Scientist: The target is a transcriptional repressor from Chloroflexota.

Its sequence is: MNLVTKLSRSLLESKNIFVTKPRLFLLEILLKEKRPLSVDQLIKLSKGKLALSSIYRVINDLRDFDLLEEFQNPENIKVVELNNNLDKHHHHIFCASCGSIIDFEIDEKIERDLEKEINKIELKNSISVLSHSLELLSICKKCNKKNIKSNR

The starting binder is: GDEEELQAVLSEVLDIYEEQMAKLNAVYNAEDFTFEKLDEVMDEFDALFNERRARAKELKPKNRKKAFKLLQKRYQAFYDQFEEYMREKQ

Predicted starting complex, target first:
């Protein structure tokens, strides 16, 4: 069993999640690619080894297990990314023009202060917050150069 | 006791597997097959197996390991059959 397969199995077992071949296979793709992927990209990378409905089912399962993040770019394309403990303060910048995605982190003190404010919101509204995200919509460096040239 | 609970979990897991496999096969072979109907069988199977995993978690370590081994084996076998059916419909 190679390193990627061992890591994929360990991710499932550490959360007391049943191991299946589709789950291992999709996790291996996500670990090897190390970038957000669309469903179409996952289908292509699976090379016909997984049925389409199996891919969707695994995506839903891994998201429910907190092993996978799902988000949508400005072009309304859903992408997925492995959610692992090594990158806890990971946020995204989207290019509104080309849809490129850049990862960024904010100061840990700001993250802690945000957690405190979320706790206050939970208490005030008698709710449990399941998730939050910080995403920036931008014009990337490449598109910004195009935009300046086009407007002239 | 613990041994009696182990035997109950093991028996239920085997019964659930047989019943759910029959449902999976029936949906796959139906003239009105849909991926939605097949997905519903998978959701039910997951719920039933996760409930037994939760019960098995409360067993003493030796018996918990026995229960988890059967649960994992049958869960994987069920998903192997599901994946085979999905590949044939693809």
């Amino acid at each position: 069993m190679n390193l990627v397969t061992k890591l994929s199995r360990s991710l499932l077992e550490s959360k007391n999640i049943f191991v299946t071949k589709p789950r291992l296979f999709l996790l291996e793709i996500l670990l090897k690619e190390k970038r957000p992927l669309s469903v179409d990209q996952l289908i292509k990378l699976s090379k016909g080894k997984l049925a389409l409905s199996s891919i969707y089912r695994v995506i839903n399962d891994l998201r429910d297990f907190d092993l996978l993040e799902e988000f949508q770019n400005p072009e309304n394309i859903k992408v997925v990314e492995l959610n692992n403990n090594l990158d806890k303060h990971h946020h995204h910048i989207f290019c509104a023009s080309c849809g490129s995605i850049i990862d960024f982190e904010i100061d840990e003190k700001i993250e802690r202060d945000l957690e405190k404010e979320i706790n206050k919101i939970e208490l005030k509204n008698s709710i449990s917050v399941l998730s939050h995200s910080l995403e920036l919509l931008s014009i990337c460096k490449k598109c910004n150069k195009k935009n300046i040239k086009s407007n002239r | 006791g613990d041994e009696e609970e182990l035997q109950a979990v093991l028996s239920e897991v085997l019964d659930i597997y047989e019943e759910q496999m029959a449902k999976l096969n029936a949906v796959y072979n139906a003239e009105d097959f849909t991926f939605e109907k097949l997905d519903e069988v998978m959701d039910e199977f997951d719920a039933l197996f996760n409930e037994r995993r939760a019960r098995a978690k409360e067993l003493k370590p030796k018996n918990r390991k026995k229960a988890f081994k059967l649960l994992q084996k049958r869960y994987q076998a069920f998903y192997d059959q599901f994946e085979e059916y999905m590949r044939e419909k693809q």

Colleague: All the structures and binding effects we discuss are computed predictions, not measurements.

Scientist: What does Q72M do in the binder's third helix?

Colleague: It ranks worse than the start. Binder Gln72 rests against target Val19 and hydrogen-bonds to its backbone. Methionine cannot make that bond and contacts target Phe18 instead. New contacts elsewhere, including a bond from binder Gln76 to the Val19 backbone, apparently don't compensate.

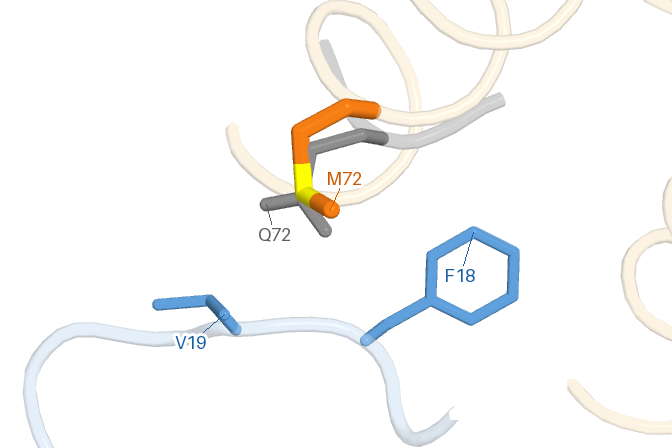
Q72M beside target Phe18 and Val19, with the old side chain gray, the new one orange and target residues blue. In every panel, a dashed line is a polar contact in that particular model; the text goes by what most predictions agree on, which may be fewer bonds.

Scientist: And E83W, farther along that helix?

Colleague: Predicted affinity falls sharply. Binder Glu83 touches target Pro22 and hydrogen-bonds to Ser54 and the Ala51 backbone. With tryptophan, the binder cannot be placed reliably, perhaps because a bulky ring suits this polar spot poorly.

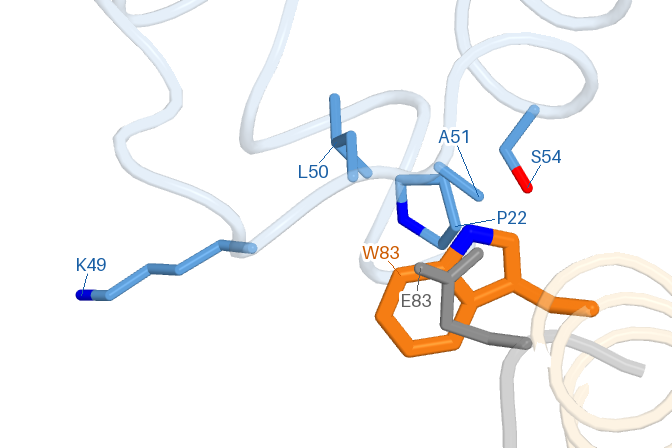
E83W near target Pro22, Ala51 and Ser54.

Scientist: How does L71I compare with the start?

Colleague: The predicted effect is negative. Both side chains contact target Phe18, but neighboring contacts shift, and binder Asp46 loses its salt bridge to target Arg57. Isoleucine branches close to the backbone and may fit the third helix less comfortably.

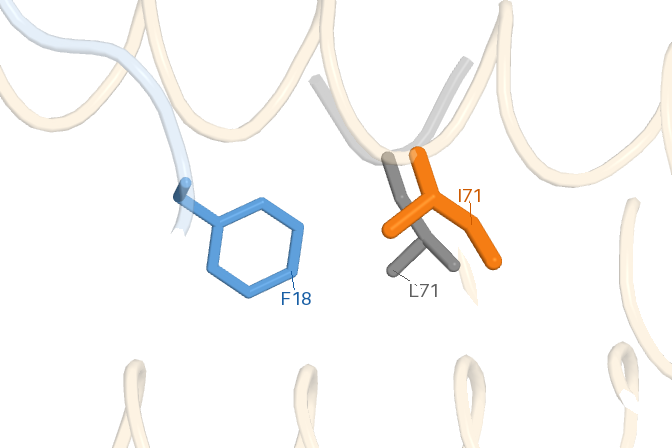
L71I next to target Phe18.

Scientist: What about E83Q?

Colleague: It is computed to be unfavorable. Glutamine keeps the contacts with target Pro22 and Ser54 but loses the bond to the Ala51 backbone. Despite gains elsewhere, salt bridges from binder Asp46 to target Arg57 and binder Asp80 to target Lys21 also disappear. Since the shape hardly changes, glutamate's charge probably matters.

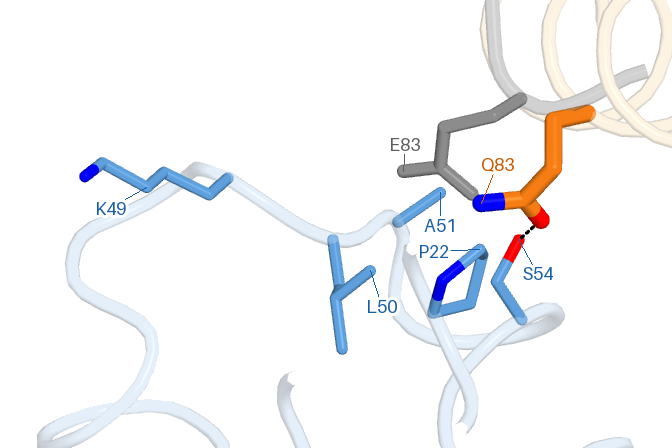
E83Q with target Pro22, Ala51 and Ser54.

Scientist: Suppose F35I, D39T, Q72A and R87E come together?

Colleague: That mutant ranks far worse, and its binding position is uncertain. In the start, binder Asp39 pairs with target Arg57, while binder Gln72 and Arg87 bond to the target backbone at Val19 and Lys49, respectively. Binder Phe35 has no lasting contact. Several polar partners go at once, so no single mutation can be blamed.

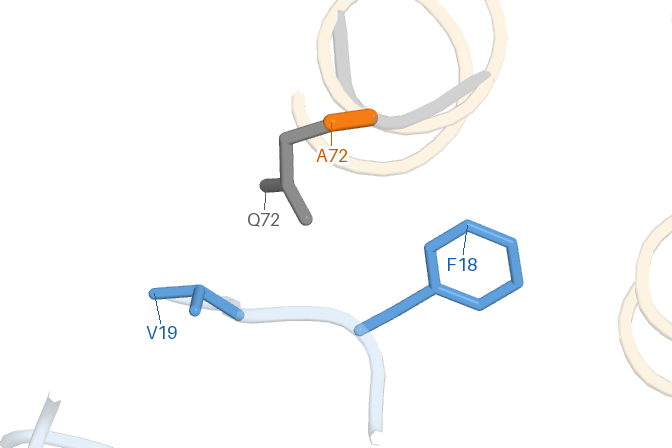
Q72A overlaid on the earlier design's pose, by target Phe18 and Val19.

Scientist: What happens with Q72Y alone?

Colleague: Binding is much less likely, by the model, and no dependable complex emerges. Tyrosine can hydrogen-bond, but its rigid ring probably can't reproduce glutamine's approach to the target's Val19 backbone.

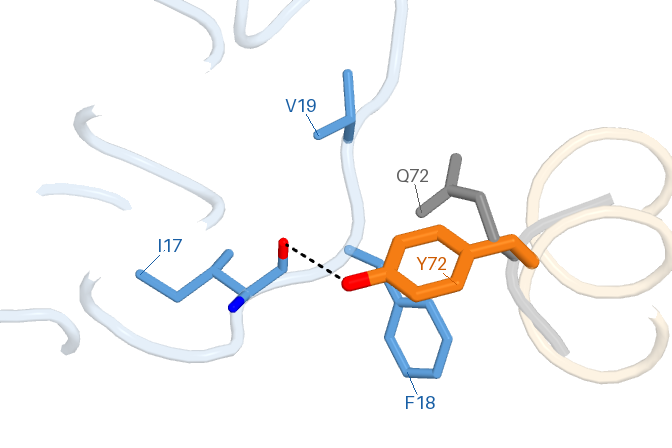
Q72Y beside target Ile17, Phe18 and Val19.

Scientist: And D43Q, in the second helix?

Colleague: Predicted affinity rises, making this the current lead. Binder Asp43 forms a salt bridge with target Arg57, whereas glutamine has no steady partner. Arg57 also loses binder Met42 and Asp46, and pairs with binder Glu83. Meanwhile, binder Tyr79 gains contact with target Pro22, and binder Tyr75 loses its bond to target Arg23. The benefit may come from freeing Arg57 to engage the third helix.

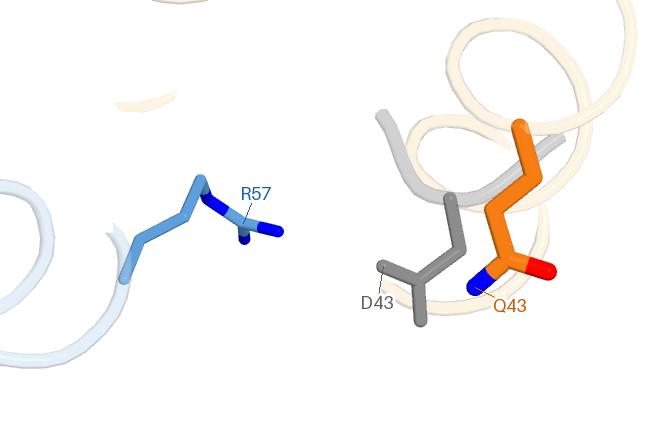
D43Q with target Arg57.

Scientist: Keeping D43Q, what do N50I, R53M, Q72L and M86W do?

Colleague: Their predicted effect is strongly negative, with no clear docking arrangement. Binder Asn50 and Met86 only graze the target in the current lead, but binder Arg53 and Gln72 bond to its backbone at Asn16 and Val19. Nonpolar replacements cannot do that, which may contribute.

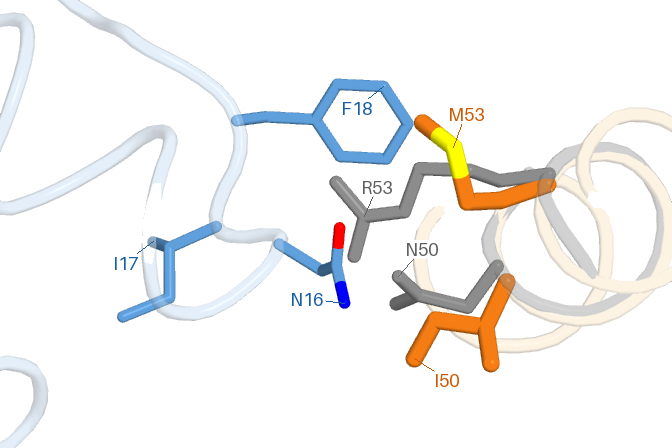
R53M and N50I overlaid on the earlier pose, near target Asn16, Ile17 and Phe18.

Scientist: How about R53V, Q72L, Y79D and F82W?

Colleague: Predicted affinity drops steeply, and the complex is poorly defined. The same backbone-bonding side chains go, along with the ring of binder Tyr79, which covers target Thr20 and Pro22. Binder Phe82, lying against target Arg57, gives way to a larger ring. Any of these could be responsible.

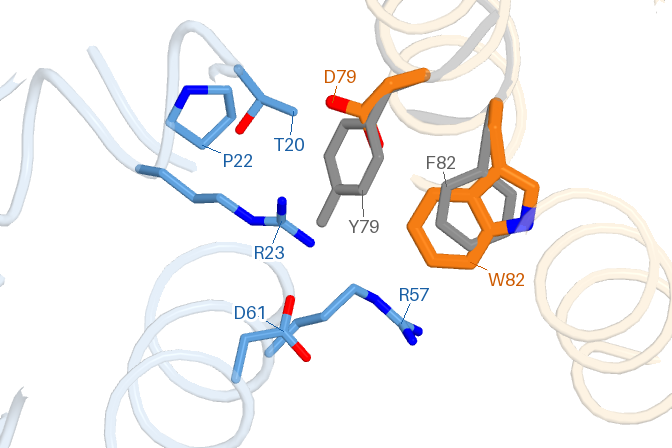
Y79D and F82W overlaid on the earlier pose, with target Thr20, Pro22 and Arg57.

Scientist: What does M86D do, near the end of the third helix?

Colleague: It ranks far worse than the current lead. Binder Met86 only brushes target Arg57, and the aspartate mutant has no trustworthy placement. The contacts don't explain so large a drop.

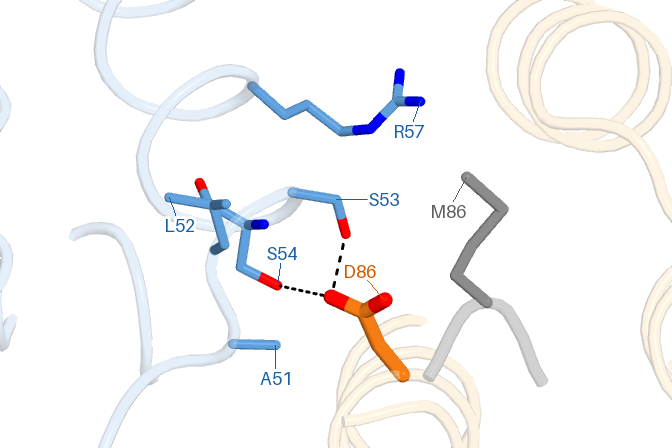
M86D near target Ser53, Ser54 and Arg57.

Scientist: And Y79R?

Colleague: It is computed to be highly unfavorable, leaving the binding geometry unresolved. Binder Tyr79 offers a broad ring to target Thr20 and Pro22. Arginine removes that surface and brings positive charge near target Arg23 and Arg57, so both poorer packing and repulsion are plausible.

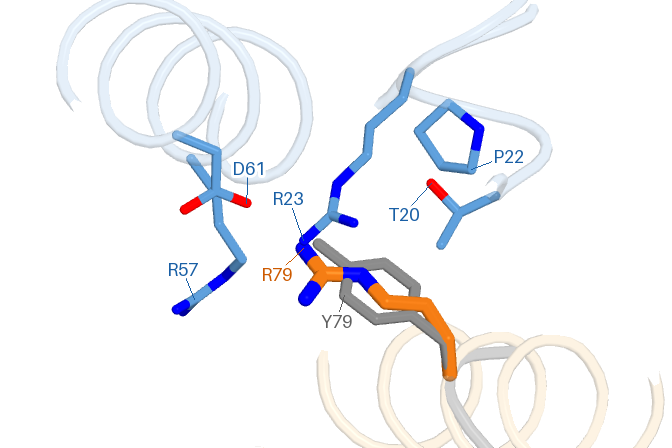
Y79R overlaid on the earlier pose, among target Thr20, Pro22, Arg23 and Arg57.

Scientist: What about R53M by itself?

Colleague: Predicted affinity is essentially unchanged, and the current lead stays. From the second helix, methionine still contacts target Phe18, though it loses arginine's packing and backbone bond at target Asn16. That bond seems dispensable here.

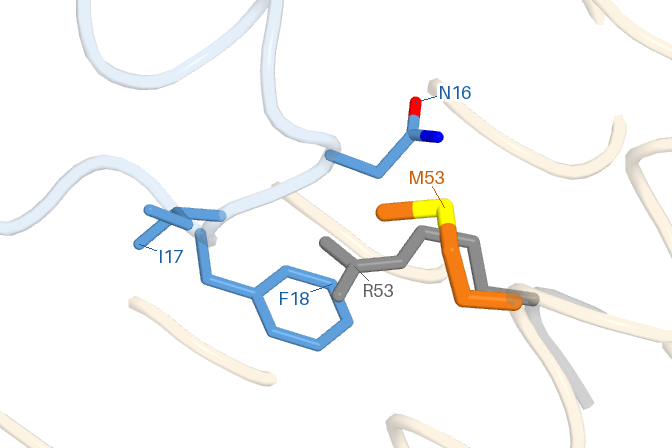
R53M beside target Asn16, Ile17 and Phe18.

Scientist: How do Q72W, Y75V, D80Y and M86E fare together?

Colleague: By the model, this mutant is far less likely to bind, and its placement is unreliable. Besides changing binder Gln72 and Met86, it removes the Tyr75 ring that lies against target Phe18 and Thr20, and the Asp80 charge that pairs with target Lys21. Their separate costs are unknown.

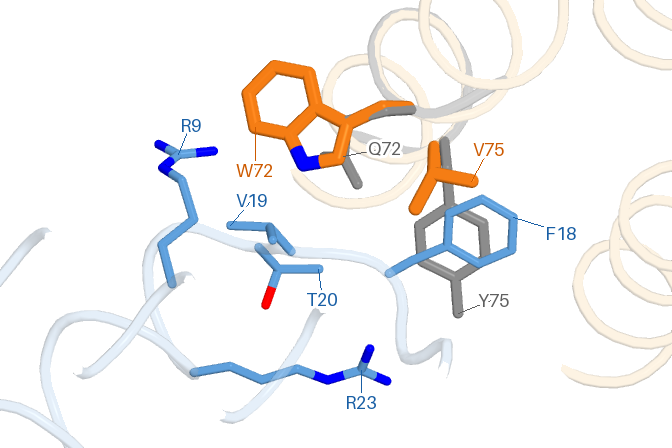
Q72W and Y75V overlaid on the earlier pose, by target Phe18, Val19 and Thr20.

Scientist: And L71I, Q72W, Y79K and M86W?

Colleague: The combination ranks far worse, with no convincing bound structure. Binder Leu71, Gln72 and Tyr79 line the target stretch from Phe18 to Pro22. Single mutations at each of those positions also rank worse, so the loss may have several sources.

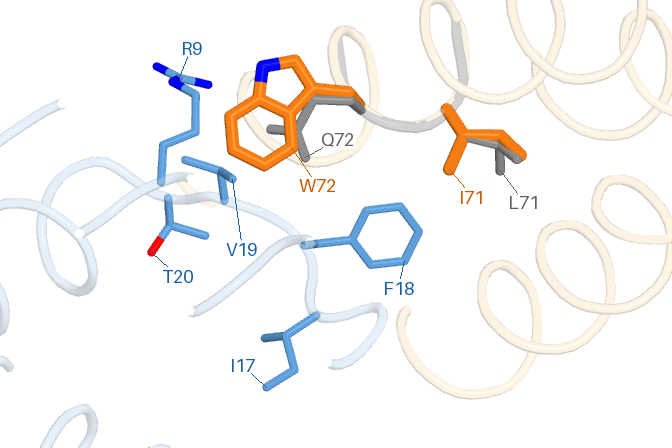
Q72W and L71I overlaid on the earlier pose, near target Ile17, Phe18 and Val19.

Scientist: What comes of K57M, R74K, Q76E and M86W?

Colleague: The predicted effect is positive, and all four join the current lead. Binder Trp86 lies against target Ser53 and Arg57, where methionine only skims Arg57. Binder position 57 still grazes target Asn16, position 74 still lacks a steady partner, and position 76 shifts its faint contacts from target Val19 and Lys21 to Arg9, Val19 and Thr20. Tryptophan's packing is the clearest change, but no mutant isolates it.

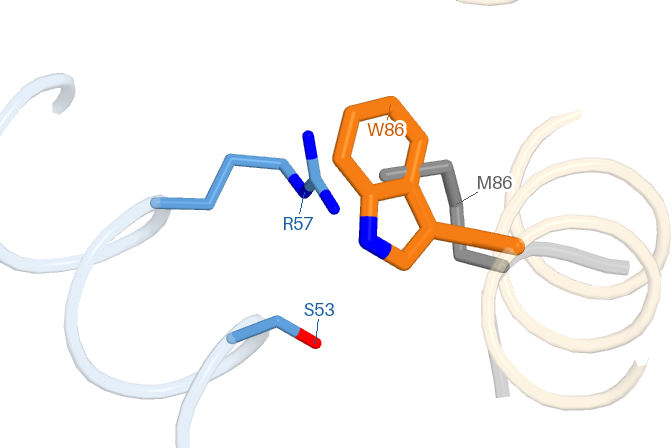
M86W with target Ser53 and Arg57.

Scientist: From there, what does W86D do?

Colleague: Predicted affinity rises, so this becomes the current lead. Binder Asp86 trades the ring's packing for a hydrogen bond to target Ser53 and a salt bridge to target Arg57, both natural partners for a carboxylate. Yet aspartate here ranks far worse without K57M, R74K and Q76E. Its value seems to depend on at least one of them, though the contacts don't show how.

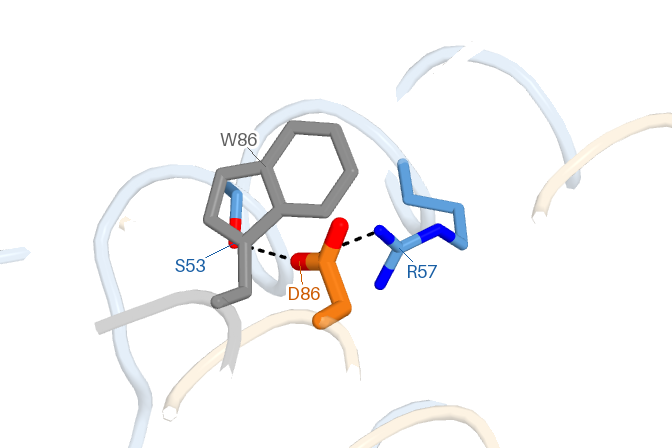
W86D with target Ser53 and Arg57.

Scientist: What about M57H, R64H, Q72E and D86K?

Colleague: Together they are computed to be very unfavorable, with no well-defined complex. Lysine replaces binder Asp86 with a charge that could repel target Arg57. Glutamate lacks the amide that binder Gln72 probably uses to donate its bond to the target's Val19 backbone. Binder Met57 and Arg64 make little or no contact, but their mutations may contribute too.

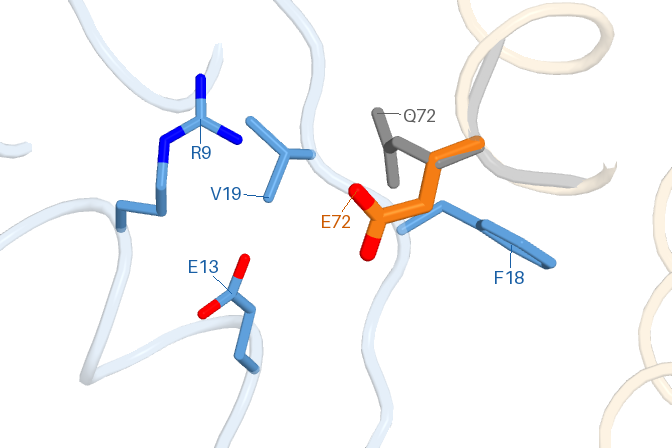
Q72E overlaid on the earlier pose, near target Arg9, Glu13, Phe18 and Val19.

Scientist: And Q72W, Y75L, F82Q and D86L?

Colleague: Predicted affinity falls a long way, and the binder's position is again uncertain. It gives up the rings that meet target Phe18, Thr20 and Arg57, plus the polar groups that bond to Val19, Ser53 and Arg57. These effects can't be separated.

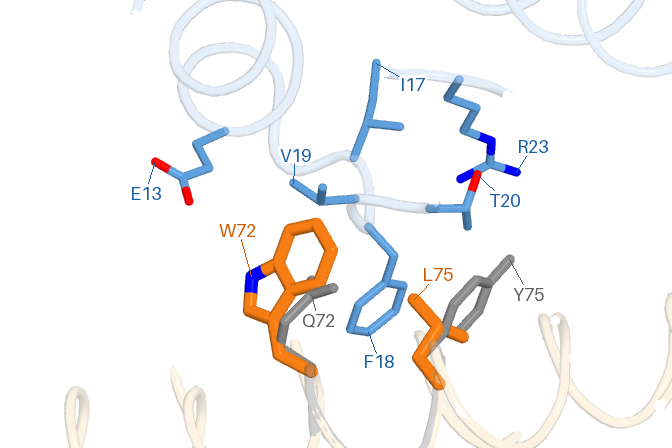
Q72W and Y75L overlaid on the earlier pose, by target Phe18, Val19 and Thr20.

Scientist: Which design is best overall?

Colleague: The one carrying D43Q, K57M, R74K, Q76E and M86D relative to the start. It ranks far better than the starting binder, and its interface is predicted with confidence.

Its sequence is: GDEEELQAVLSEVLDIYEEQMAKLNAVYNAEDFTFEKLDEVMQEFDALFNERRARAMELKPKNRKKAFKLLQKKYEAFYDQFEEYDREKQ

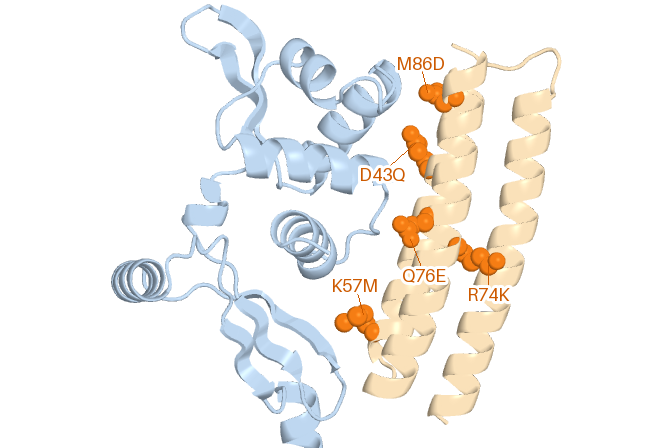
The whole final complex, with the target pale blue, the binder pale orange and side chains that differ from the start as orange spheres.

Scientist: So what does this target want from a binder?

Colleague: The predictions favor hydrophobic and aromatic side chains along the target stretch from Phe18 to Pro22. Binder Phe49, Leu71 and Tyr75 gather around Phe18, joined by arginine or methionine at binder position 53, while binder Tyr79 covers Thr20 and Pro22. At binder position 72 they favor glutamine, bonded to the target's Val19 backbone.

They also favor well-placed acids on the third helix: binder Asp80 for target Lys21, Glu83 for target Ser54 and Arg57, and Asp86 for target Ser53 and Arg57, with binder Phe82 resting against that arginine. More negative charge isn't automatically better, since glutamine outranks aspartate at binder position 43, and Asp86 is favored only with the accompanying mutations.

In the binder, they disfavor isoleucine at 71, methionine or tyrosine at 72, arginine in place of the ring at 79, and a neutral or bulky replacement for Glu83.